A tryptophan on a surface loop marks one end of this site on the 4'-phosphopantetheinyl transferase of Actinoplanes, beside a stretch of aromatic and aliphatic side chains.

Target sequence: MRVLPDDQPWVFDLISPDDAVRAAARRRNQAVIAGASEALRRYNKVWTRPDFVPLAHAFVRETERTLKGLVSAFCSAEDPQVRARYAPYAVLYLQWEERYPAELTESWMWSIWTAKEVVLRNLHRQGVPPELGPEIADLIVAALHRPYRCKDWRYASLLHQVAPVERIVTIDDDRARFALHVVRNPAVNVTRATYPRWLAAQPAR

Starting minibinder, 83 residues: MSQSELDKEIVKHYYFTIQQFGGDRKEVKKRLKELVDWMEKNPSSDKEILKILKKLLKIAKENGDKKSAKKIKKLIKKAAKKN

All structures and effects on binding described here were computed, not measured.

The starting binder laid helix 1 along the site. Its Ile10 and Tyr14, with Leu35 and Trp38 from helix 2, surrounded target Trp47, while its Phe16, Thr17 and Gln20 covered the area around target Phe59 and Thr63.

## Variant 1: F16Y and I72L

With F16Y and I72L, the modelled interaction got stronger, and this variant became the running best. Binder Tyr16 lay against target Phe59 and Val60, as phenylalanine had, while binder position 72 in helix 4 made no lasting contact either way. The contacts did not explain the gain.

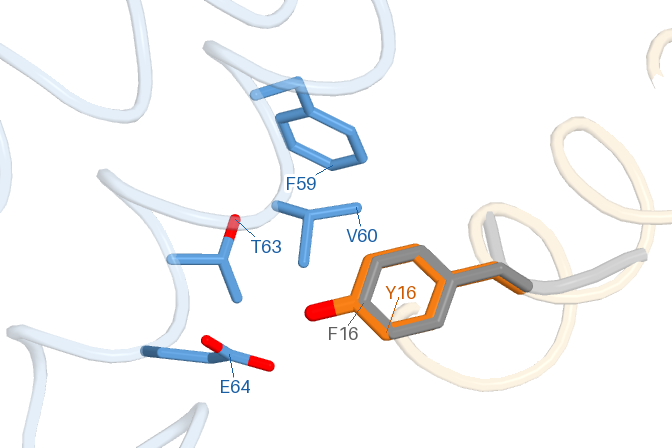
F16Y near target Phe59 and Val60, with the old side chain gray, the new one orange and target residues blue. Here and below, any dashes link polar atoms that lie close in one sampled model; some don't hold up in repeat predictions, and the text doesn't count them.

## Variant 2: I10L and Q19F

Combining I10L and Q19F ranked far worse. Binder Ile10 had nestled among target Trp47, Thr48 and Phe52, and binder Gln19 had grazed target Ser76. The variant could not be placed reliably, so its contacts offered no explanation.

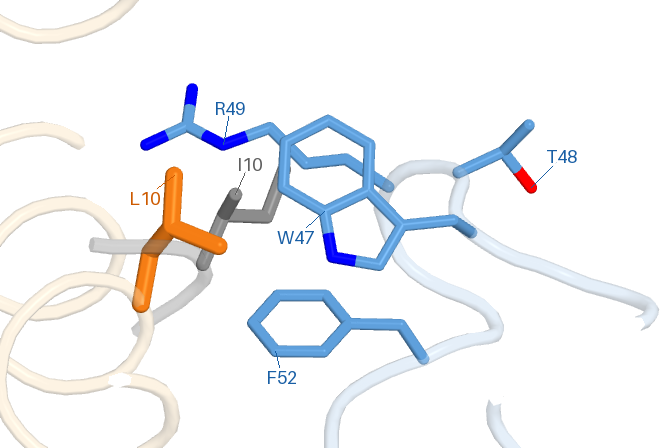
I10L beside target Trp47, Thr48 and Phe52.

## Variant 3: Y14N and R31M

Y14N with R31M was predicted to diminish binding greatly. Binder Tyr14 had rested against target Tyr43 and Trp47, with a backbone hydrogen bond to Tyr43, and binder Arg31 had hydrogen-bonded to target Asn44. No dependable binding arrangement emerged. Losing the aromatic ring, the arginine's hydrogen bond or both may have been responsible.

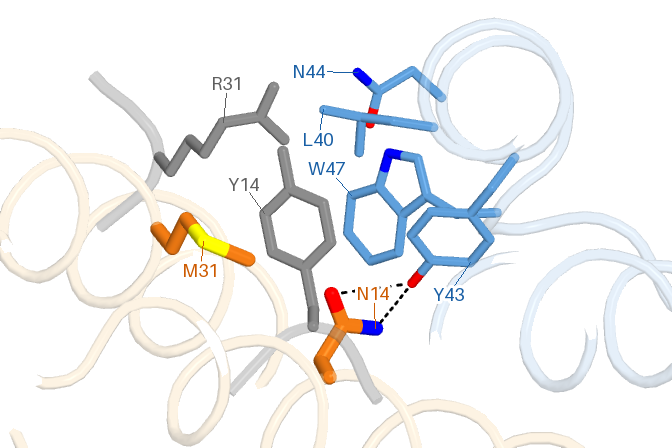
Y14N and R31M near target Tyr43, Asn44 and Trp47.

## Variant 4: G23V and K55R

The modelled interface deteriorated with G23V and K55R. Where the binder's loop glycine had only skimmed the surface, valine pressed against target Val71, Met109 and Ala115, and the binder shifted. Its Arg55 also failed to keep lysine's salt bridge to target Glu78. Either crowding or the lost pairing could account for the result.

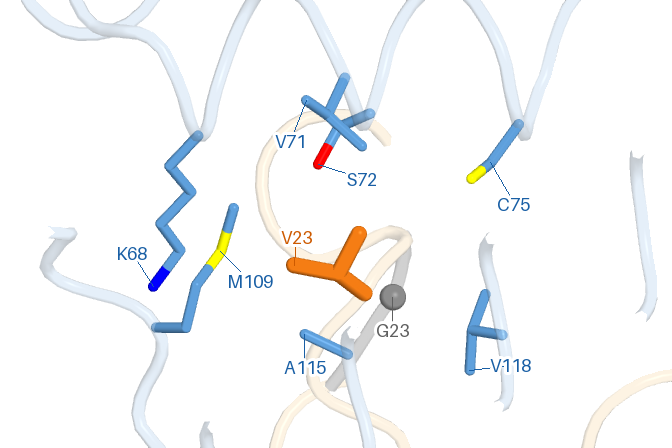
G23V near target Val71, Met109 and Ala115, with the old binder laid onto the new pose.

## Variant 5: I10L and G22I

I10L paired with G22I ranked better, and both edits were carried forward. Binder Leu10 kept isoleucine's contacts with target Trp47, Thr48 and Phe52. Binder Ile22 formed a backbone hydrogen bond to target Trp110, which glycine had merely brushed, perhaps because the loop was now less flexible. Neither edit was isolated, but leucine's acceptance here pointed to Q19F as the likelier problem in variant 2.

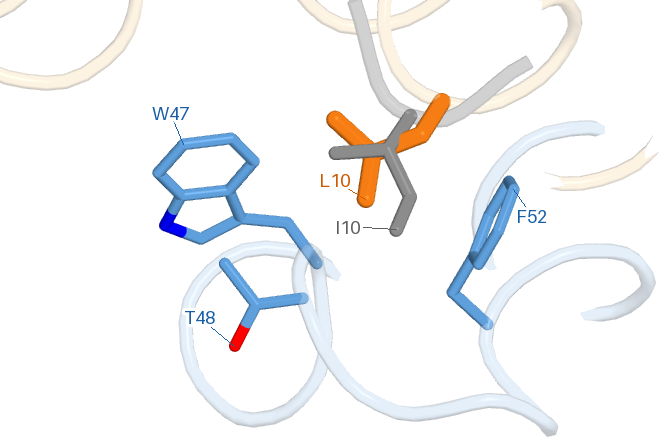
I10L among target Trp47, Thr48 and Phe52.

## Variant 6: E34K

E34K left predicted binding essentially unchanged and was not kept. Both side chains only grazed target Trp47, suggesting that charge mattered little at this edge of binder helix 2.

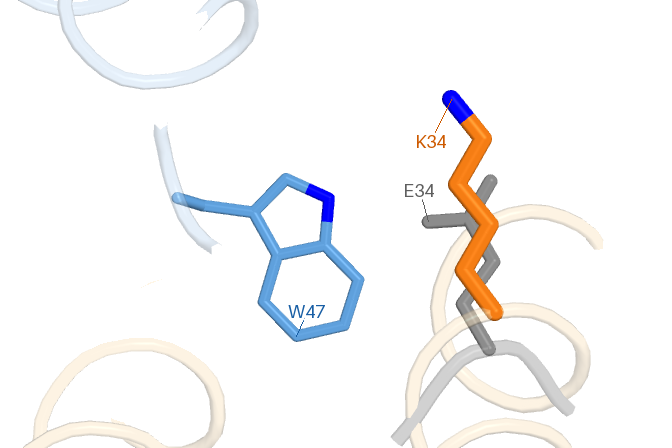
E34K beside target Trp47.

## Variant 7: Y16D and L35K

After Y16D and L35K, the modelled interaction got much weaker. Binder Asp16 traded packing against target Phe59 and Val60 for a salt bridge to target Arg2. Binder Lys35 lost leucine's light contact with target Trp47, and the binder moved. Charged groups seemed poor substitutes against these nonpolar surfaces, though each edit's share was unknown.

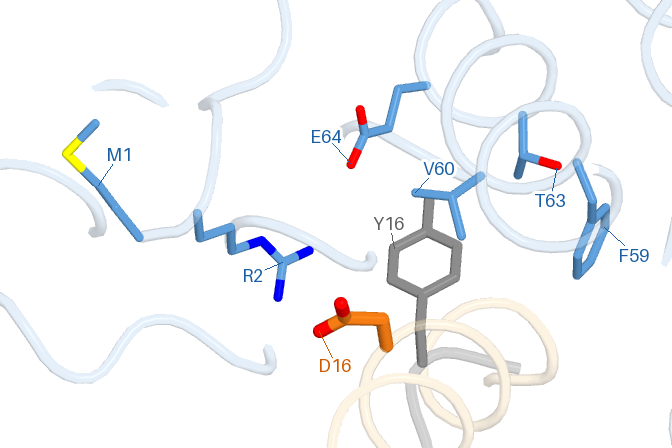
Y16D near target Arg2, Phe59 and Val60.

## Variant 8: Y14F and E62G

The variant carrying Y14F and E62G ranked far worse. Binder Phe14 still met target Trp47 but lost both the packing and the hydrogen bond with target Tyr43. Binder Gly62 gave up a salt bridge to target Arg125. The missing hydroxyl was a plausible cause, as was glycine's tendency to destabilize helices.

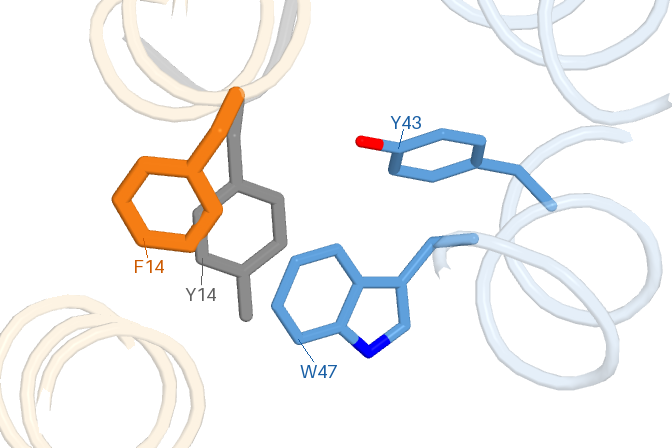
Y14F beside target Tyr43 and Trp47.

## Variant 9: Q20L

Q20L alone was predicted to boost binding and joined the running best. Binder Leu20 gave up glutamine's hydrogen bond to target Ser72 but added packing against target Phe59 and Met109. It retained the contact with target Thr63 and the backbone hydrogen bond to target Lys68, while binder Thr17 gained contact with target Tyr43. Filling this largely nonpolar patch apparently outweighed the lost polar bond.

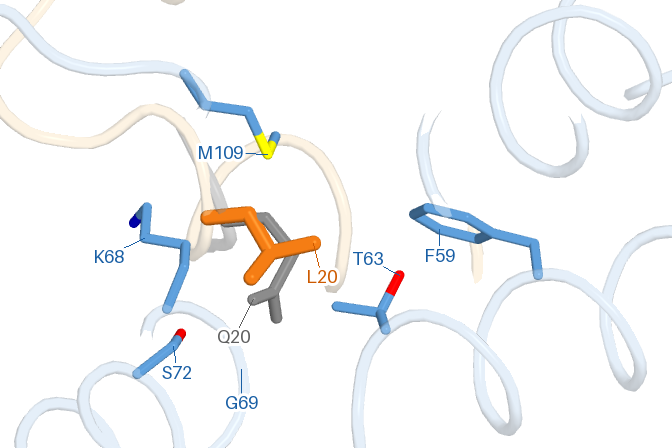
Q20L among target Phe59, Thr63, Ser72 and Met109.

## Variant 10: K8V and D37E

K8V and D37E made no appreciable difference to the ranking, so the running best stood. Neither binder position engaged the target steadily, before or after.

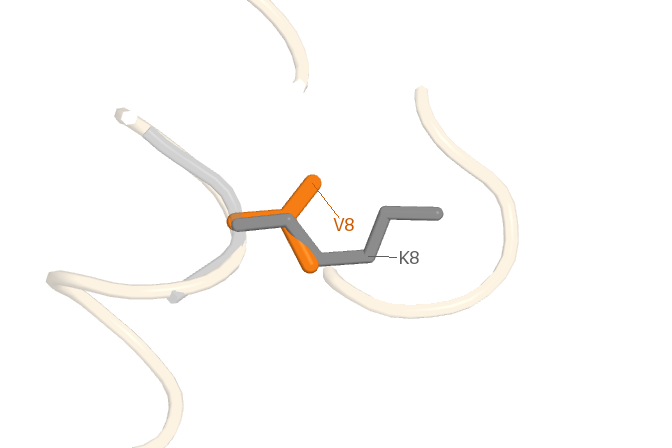
K8V, with no target residue close enough to be drawn.

## Variant 11: G23L and K51S

G23L together with K51S weakened the modelled interaction. Binder Leu23 reached target Lys68, Val71, Trp108, Ala115 and Val118, while binder Ser51 lost lysine's salt bridge to target Glu78. Elsewhere, the binder's Tyr14 lost its hydrogen bond to target Tyr43, and its Tyr16 left target Phe59. As in variant 4, bulk in the loop may have disturbed helix 1, but a lost salt bridge confounded that reading.

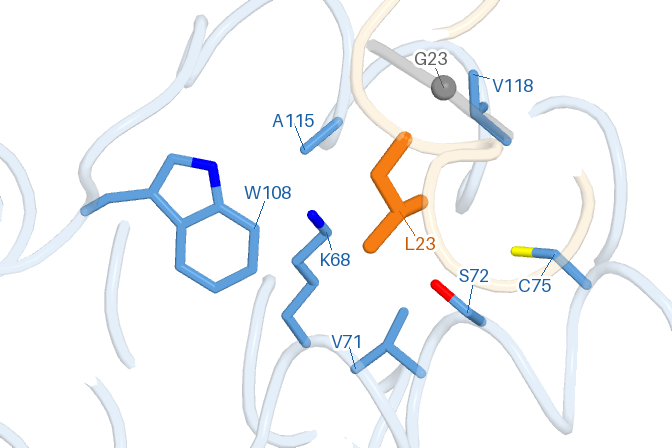
G23L near target Val71, Trp108 and Val118, with the old binder laid onto the new pose.

## Variant 12: L35V

With L35V, the modelled interface deteriorated sharply. Binder Leu35 had sat against target Trp47, which the shorter valine hardly reached. This single edit suggested that reach mattered here, although valine's lower helix propensity may also have contributed.

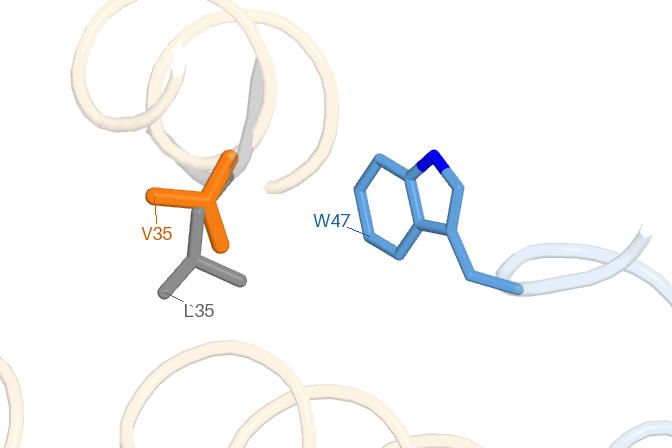
L35V beside target Trp47.

## Variant 13: H13T and Q19R

H13T and Q19R ranked about level with the running best and were not adopted. Binder Thr13 kept histidine's contacts with target Tyr43 and Ala56 and added target Phe59. Binder Arg19 turned a glancing contact with target Ser76 into a hydrogen bond. The extra contacts brought no evident net benefit.

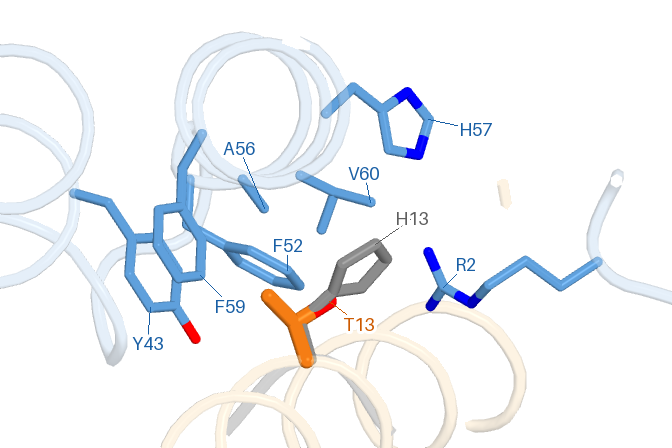
H13T near target Tyr43, Ala56 and Phe59.

## Variant 14: K12E and E62M

With K12E and E62M, predicted binding held steady, and neither edit was retained. Binder Glu12 lost a faint contact with target Met1, and binder Met62 lost the salt bridge to target Arg125. That bridge thus looked dispensable, leaving Y14F or glycine's effect on helix 3 as better explanations for variant 8.

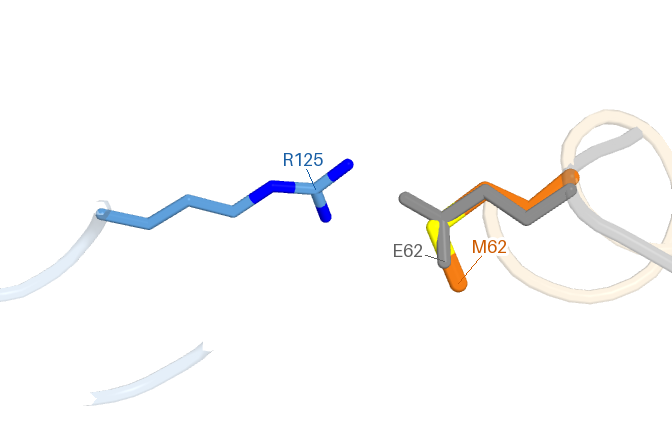
E62M beside target Arg125.

## Variant 15: Y16S and G23L

Y16S plus G23L was predicted to diminish binding severely. Binder Ser16 lost tyrosine's packing against target Phe59, Val60 and Thr63. Binder Leu23 again lodged by target Val71 and Trp108, while binder Leu20 lost its hold on target Lys68 and Met109. The new loop contacts apparently could not replace the ring and may have added to the damage.

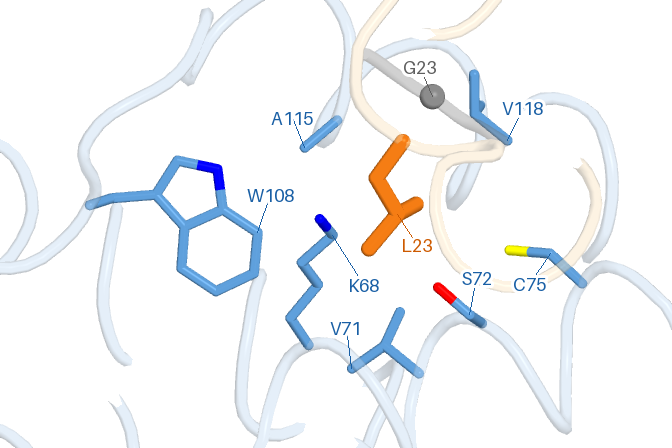
G23L near target Lys68, Val71 and Trp108, with the old binder laid onto the new pose.

## The overall best

Variant 9, carrying I10L, F16Y, Q20L, G22I and I72L, was the overall best. It ranked far better than the start, with a confidently predicted interface.

Final sequence: MSQSELDKELVKHYYYTIQLFIGDRKEVKKRLKELVDWMEKNPSSDKEILKILKKLLKIAKENGDKKSAKKLKKLIKKAAKKN

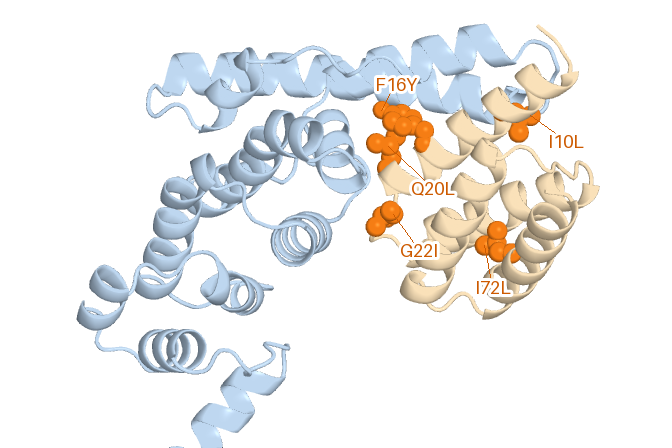
The final complex, with the target pale blue, the binder pale orange and side chains that differ from the start as orange spheres.

## What the target wanted

The predictions favored a nonpolar collar around target Trp47, formed by binder Leu10, Tyr14, Leu35 and Trp38, with Tyr14 also hydrogen-bonding to target Tyr43. Around target Phe59, they favored an aromatic ring at binder position 16 and leucine at 20. The best design also joined its Ile22 backbone to target Trp110, its Arg31 to target Asn44, and its Lys51 and Lys55 to target Glu78, though none of these links was tested alone.

The clearest computed preferences were for leucine at binder positions 20 and 35. Paired edits argued more tentatively against small or charged residues at 16, charge at 35, replacing Tyr14, phenylalanine at 19, glycine at 62 and bulky substitutes for Gly23.